A nanobody against bacterial 8-oxo-dGTP diphosphatase

This site on bacterial 8-oxo-dGTP diphosphatase posed a mixed chemical problem: an exposed strand edge and aromatic side chains lay beside loops rich in charged and polar groups. A binder had to cover the greasy parts without stranding the polar ones. All structures and binding changes here came from computation, not measurement.

Target sequence: MIEVVGAVIEFDGKLLAFQRGAAKYDYIANKYEFPGGKVEEGEDHKFALARELKEELELEAEVNDYVTTLEHAYPDFSIKMHCFIVHLDQFDGKLKEHKRFAHVSLTDADRLDWIEADRPVLQILKKRFTHVFTG

Starting nanobody: QVQLVESGGGLVQPGGSLRLSCAASGIILSRASVGWYRQAPGKQRELVARSSRSGSTEYADSVKGRFTISRDNDKSTVYLQMNSLKPEDTAVYYCNILYLDTVTGIGYSSWGQGTQVTVSS

A model of the two together, with the target as the first chain:
Amino acid sequence: MIEVVGAVIEFDGKLLAFQRGAAKYDYIANKYEFPGGKVEEGEDHKFALARELKEELELEAEVNDYVTTLEHAYPDFSIKMHCFIVHLDQFDGKLKEHKRFAHVSLTDADRLDWIEADRPVLQILKKRFTHVFTG
Amino acid sequence: QVQLVESGGGLVQPGGSLRLSCAASGIILSRASVGWYRQAPGKQRELVARSSRSGSTEYADSVKGRFTISRDNDKSTVYLQMNSLKPEDTAVYYCNILYLDTVTGIGYSSWGQGTQVTVSS
Repeated sequence: MIEVVGAVIEFDGKLLAFQRGAAKYDYIANKYEFPGGKVEEGEDHKFALARELKEELELEAEVNDYVTTLEHAYPDFSIKMHCFIVHLDQFDGKLKEHKRFAHVSLTDADRLDWIEADRPVLQILKKRFTHVFTG
Repeated sequence: QVQLVESGGGLVQPGGSLRLSCAASGIILSRASVGWYRQAPGKQRELVARSSRSGSTEYADSVKGRFTISRDNDKSTVYLQMNSLKPEDTAVYYCNILYLDTVTGIGYSSWGQGTQVTVSS
């Protein structure tokens, strides 16, 4: 089981979701996700997330409140994903790995083609975090 | 569709100057964050200079005081003025944008094809 972290990024009252590019597996390729990556051995989750956001998006971001932990089994591997809120005052980063991003309300986020593991997080946000996503 | 075309590269002696241009078509440049990156042979691509939509600038330590990023939003062009060039500045230089379409809520990044800068005696 692969341990990963994911960022629920709030900017200007809306969600930033990031579209993957080409990938080895078709259930991953071109899907929208909460950005993040693998936790390295012995690494703190919030530190891992800050590192991944800097590497993938060139963001210097403070990792805030815990959202949830979910397990998901794909055909070729399984993950355990820990999600945290990240607040941005501005977004001037860079897409190193992702092909596009969406800046959308939680309602409009339903229309995105999400990676399977990440879709349940959106439902949690709609239920428990509407005070964060006011736009 | 967005297109970025770099120009202005070339061969120059140490201590010389070059001005790189990046013509951006298909966008409203004032709504983009723009940057110059470079990649030397065998090295990873690195940030050289960035200009935010608000006009704030950021420079790599190795180029501060020597390089200046600027833009002309009316001409949809980004510039990099490179002075006091050193052999270590030899690289392919790439223009990059980060753009957000406020109507659709969809954003993207785009790269030019690059322009070679060679600093050699």

Both chains are numbered sequentially, without an antibody scheme. At the start, the binder's CDR3 paired its backbone with target F101 and H103, while binder S33, Y37 and R50 engaged the target's acidic D92 and E58. Each trial was compared with the parent sequence, the best design up to that point.

Trial 1 logged R53→S + G107→E, and predicted affinity fell sharply. Binder R53 in CDR2 had only grazed target F91 and D92, while G107 in CDR3 had made a backbone hydrogen bond with target F101. The variant had no reliable pose. Glutamate may have crowded the strand pairing, but the swaps could not be separated.

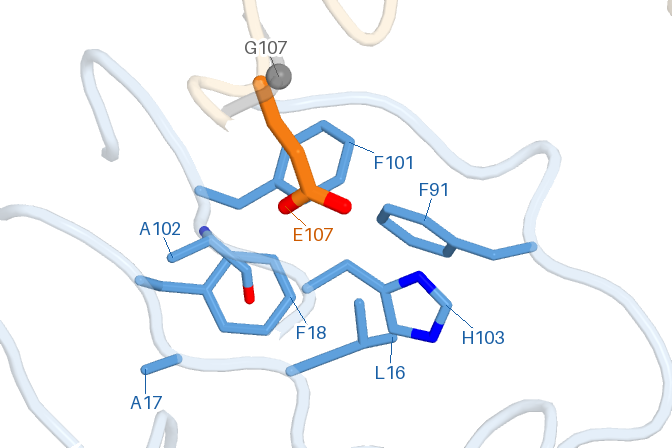
G107→E laid onto the parent's pose near target F91, F101 and H103, with the old side chain gray, the new one orange and target residues blue. The close-ups each come from a single predicted structure, whose polar contacts are dashed; the description keeps to bonds found in a majority of the models.

In trial 2, L100→G was predicted to be strongly affinity-lowering. This CDR3 leucine had rested against target F101 and H103. With glycine no dependable complex emerged, suggesting that those rings needed a nonpolar side chain over them.

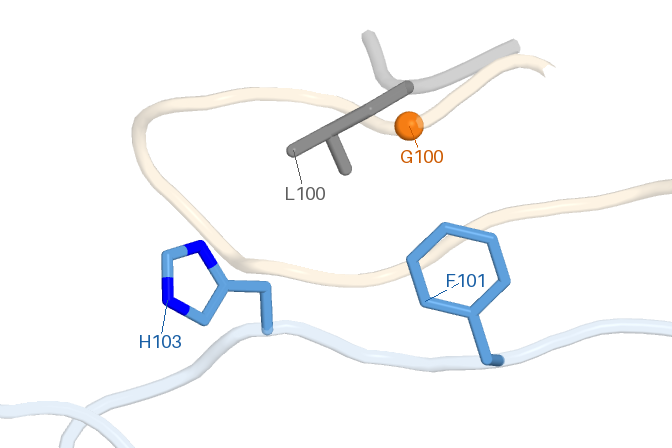
L100→G laid onto the parent's pose beside target F101 and H103.

In trial 3, Y108→I hindered predicted binding. The CDR3 tyrosine had brushed target L95, K99, R100 and F101. Isoleucine settled against target R100, but binder S33 lost its hydrogen bond to target D92, and binder L98 left target F91 and D92. These losses probably outweighed the gain.

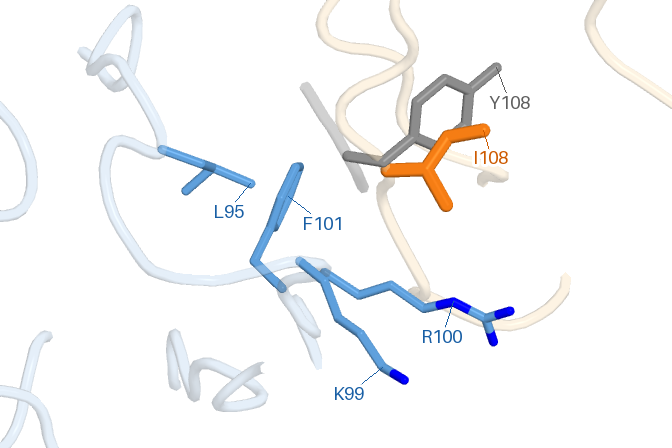
Y108→I with target L95, K99, R100 and F101.

With Y99→M + G107→D, trial 4 was expected to bind far more loosely than the parent sequence. Binder Y99 in CDR3 had scarcely reached target F101, G107's backbone partner. No credible pose remained. An acid at 107 was again suspect, though again it had not come alone.

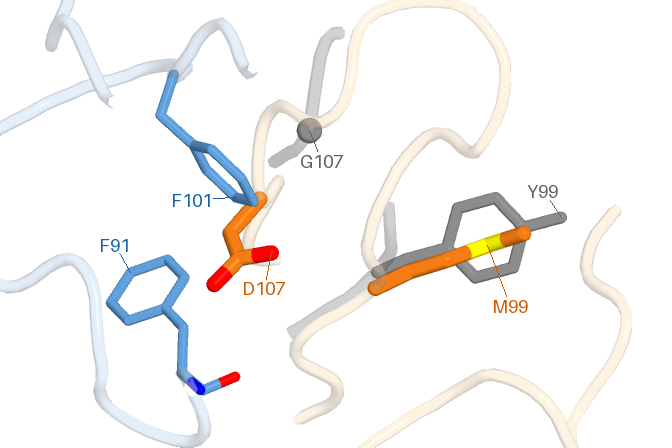
Y99→M + G107→D laid onto the parent's pose near target F91 and F101.

The complex bearing S109→I, in trial 5, was predicted to be much tighter. The CDR3 serine had touched target L95; isoleucine met target F91 instead, plausibly a good match of hydrocarbon to aromatic ring. The pose shifted. Binder R45 replaced R50 in the salt bridge to target E58, binder Y37 moved from E58 to target D92, and binder Q44 reached target E60, while binder S33 lost its bond to D92. This became the parent sequence.

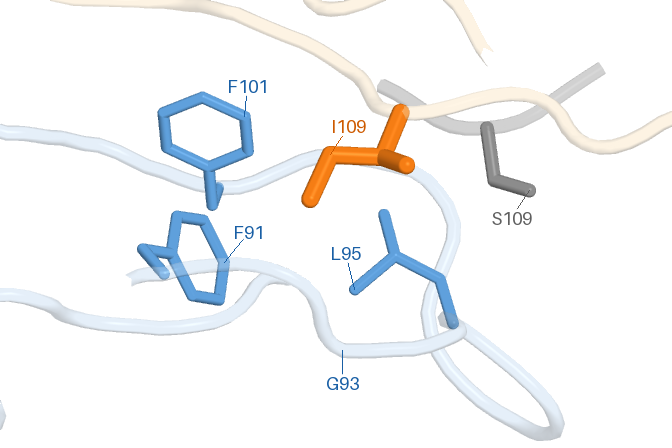
S109→I with target F91, G93, L95 and F101.

Trial 6 logged R50→S + G107→I, and modelled affinity dropped steeply. Binder R50 in CDR2 had been hydrogen-bonding to target Q90, and G107 to target F101. The variant could not be placed reliably. Either the shortened side chain at 50 or the added bulk at 107 could have been responsible.

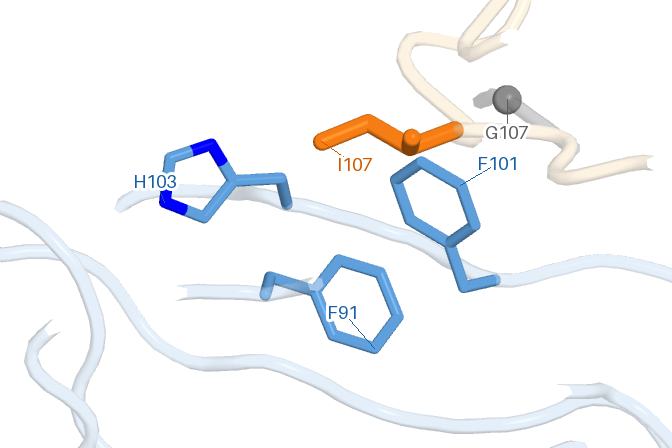
G107→I laid onto the parent's pose near target F91, F101 and H103.

In trial 7, G105→N + Y108→I was predicted to be affinity-enhancing. Binder N105 in CDR3 kept glycine's backbone bond to target H103 and added contact with target V104, while binder I108 only skimmed target F101. Binder Y37 gained a hydrogen bond to target D92, and binder L98 traded target F101 for F11. Since Y108→I alone had hurt an earlier parent, asparagine was the likelier contributor, though the pose had changed since. Both swaps were carried forward.

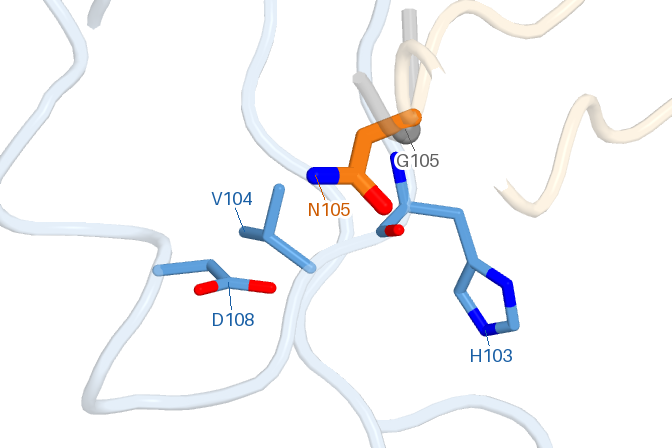
G105→N with target H103, V104 and D108.

In trial 8, I109→L severely hindered predicted binding. Isoleucine had by now nestled among target F91, D92, G93 and F101. Leucine lay against target L95 instead, and binder L100 lost target F11. As the two are isomers, shape evidently mattered as well as greasiness.

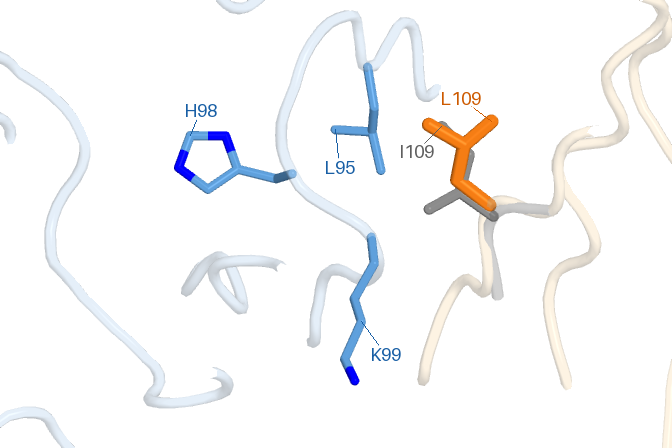
I109→L, with the parent laid onto the new pose, near target L95, H98 and K99.

With R50→H + I108→Y, trial 9 was expected to hold the target far more loosely. Binder R50 had leaned on target Q90, and I108 had made little contact; the variant yielded no trustworthy pose. Tyrosine had served at 108 in earlier parents, which cast more suspicion on histidine without isolating it.

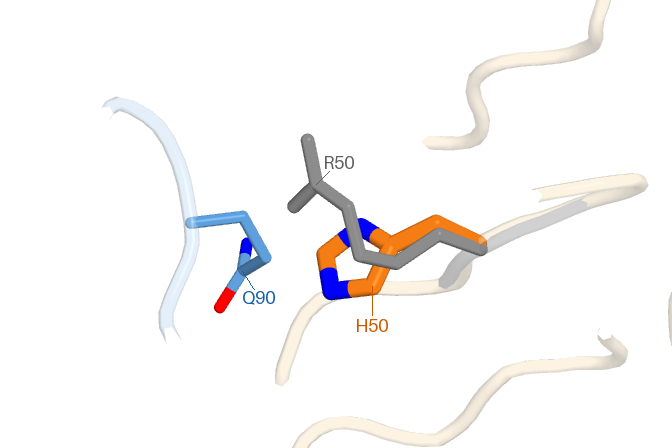
R50→H laid onto the parent's pose beside target Q90.

The complex bearing S33→Q, in trial 10, was likely tighter by prediction. The CDR1 serine no longer had a steady partner, whereas glutamine hydrogen-bonded to target Q90, presumably thanks to its longer reach. Binder N105 also gained a hydrogen bond to target D108. This became the parent sequence.

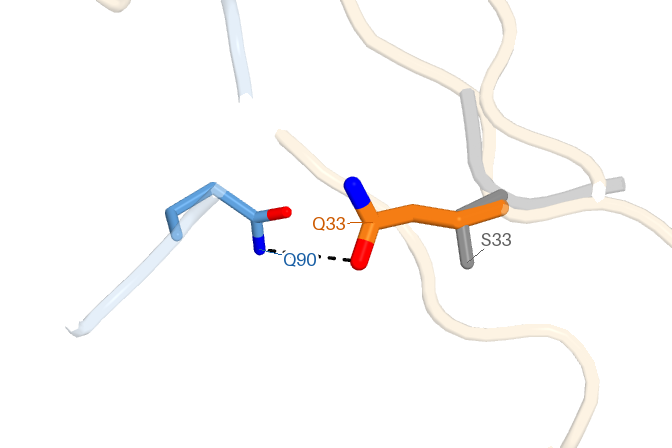
S33→Q with target Q90.

Trial 11 logged N105→G, and computed affinity worsened. Glycine kept the backbone bond to target H103 but gave up target V104 and D108. Farther off, binder Q33 and Y37 lost their hydrogen bonds to target Q90 and D92, hinting that a more flexible CDR3 seated the whole binder differently.

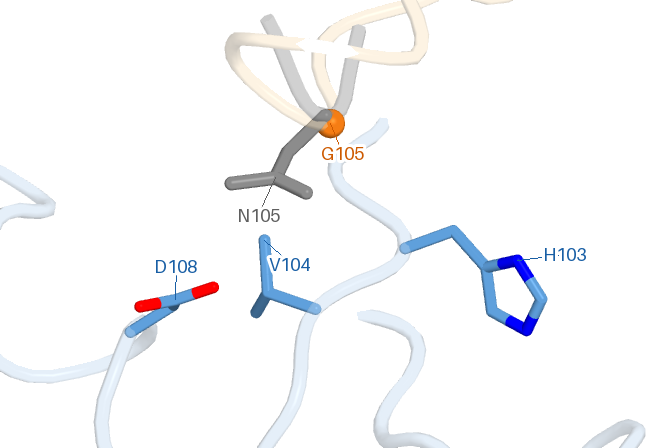
N105→G with target H103, V104 and D108.

In trial 12, N105→S was predicted to be roughly affinity-preserving, and the parent sequence stayed. Serine also kept the bond to target H103 and gave up V104 and D108, but the distant bonds survived. Asparagine's extra contacts therefore seemed dispensable; a small side chain may have sufficed to steady the loop.

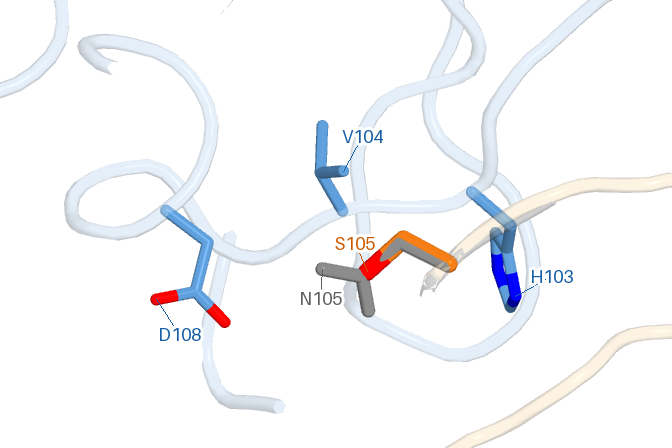
N105→S with target H103, V104 and D108.

In trial 13, R50→S greatly hindered modelled binding. Arginine had lain against target Q90, whereas serine found no lasting partner. Binder Q33 and Y37 lost their hydrogen bonds, and binder L98 slid from target F11 to F101. The long side chain apparently braced this side of the interface, and its removal could have been enough to explain trial 6.

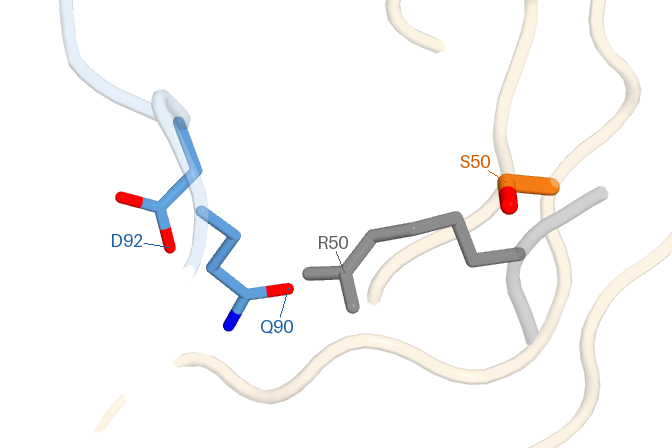
R50→S with target Q90 and D92.

With I109→H, trial 14 was expected to bind far more loosely. Isoleucine's contacts with target F91, D92, G93 and F101 gave way to no convincing pose. A flat, polar ring probably fitted that niche poorly.

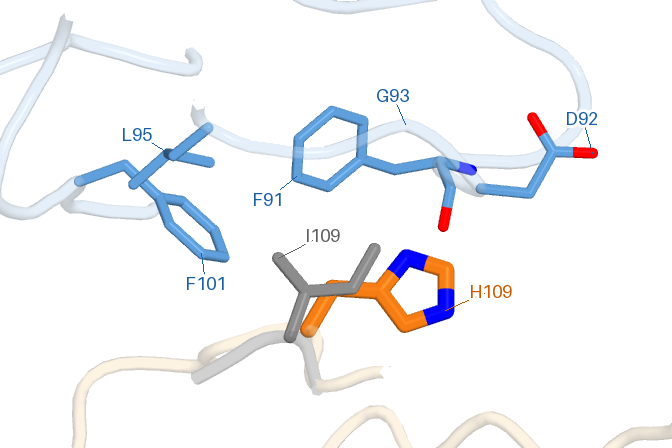
I109→H laid onto the parent's pose among target F91, D92, G93, L95 and F101.

The complex bearing N105→G + I108→E, in trial 15, was predicted to be much looser. Glycine repeated the losses of trial 11, while binder E108 touched target R100 in place of isoleucine's faint contact with F101. The drop exceeded that for N105→G alone, implicating glutamate, though the contacts did not show why.

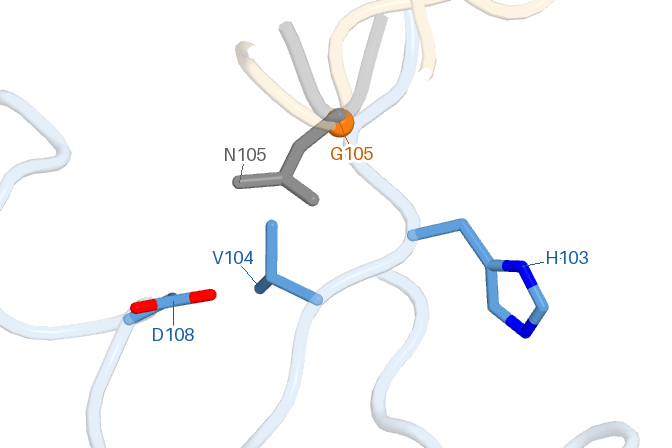
N105→G with target H103, V104 and D108.

Trial 16 logged I109→D, and predicted affinity fell heavily, with no reliable pose. Aspartate would have put a charge where isoleucine had met target F91 and F101, close to the like-charged target D92, and both were plausible penalties.

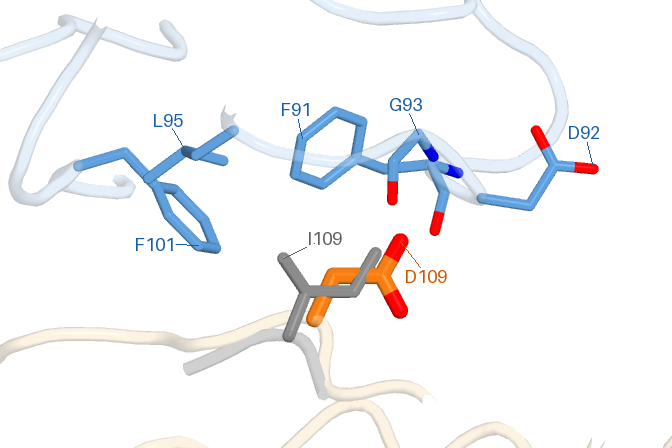
I109→D laid onto the parent's pose among target F91, D92, G93, L95 and F101.

In trial 17, L98→I + N105→D was predicted to be affinity-lowering. At binder 98 in CDR3, contact moved from target F11 and F91 to F101. Binder D105 kept target H103 and V104 and formed a salt bridge with target R111, but sat near the like-charged target D108. Binder Q33 and Y37 again lost their hydrogen bonds. Neither swap could be blamed alone.

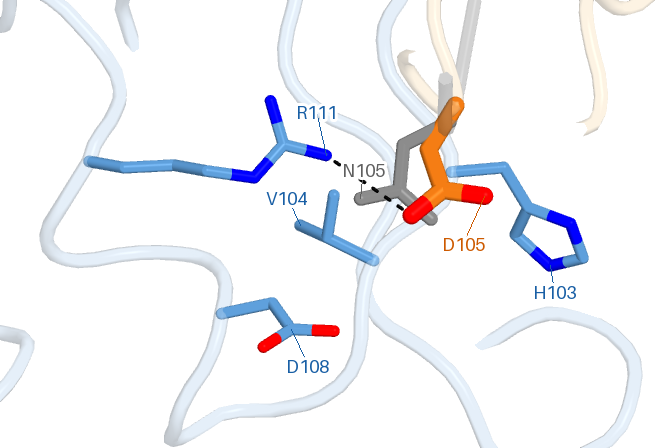
N105→D with target H103, V104, D108 and R111.

The best design came from trial 10 and carried S33→Q + G105→N + Y108→I + S109→I. It had a confidently modelled interface and was predicted to bind far better than the start.

Final nanobody: QVQLVESGGGLVQPGGSLRLSCAASGIILSRAQVGWYRQAPGKQRELVARSSRSGSTEYADSVKGRFTISRDNDKSTVYLQMNSLKPEDTAVYYCNILYLDTVTNIGIISWGQGTQVTVSS

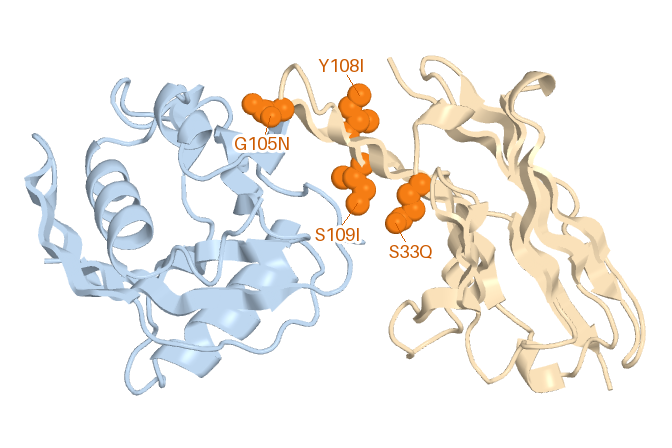
The final complex, with the target pale blue, the binder pale orange and side chains that differ from the start as orange spheres.

The predictions favored a CDR3 that paired its backbone with target F101 and H103 and covered the nearby aromatic rings. Binder 109 wanted isoleucine against target F91 and F101, with serine, leucine, histidine and aspartate all faring much worse. Binder 100 needed its leucine, and leucine at 98 and glycine at 107 looked safest, although neither was swapped alone. Binder 105 accepted a small neutral polar residue, asparagine or serine.

On the polar side, the predictions favored glutamine at binder 33 and arginine at 50, both against target Q90. Framework Y37, Q44, R45 and W111 completed the interface at target D92, E60, E58 and K94. The changes to avoid were shortening binder R50, stripping the side chain from 100 or 105, and adding acids to CDR3, since every variant with such an acid had weaker predicted binding, though most carried a second swap.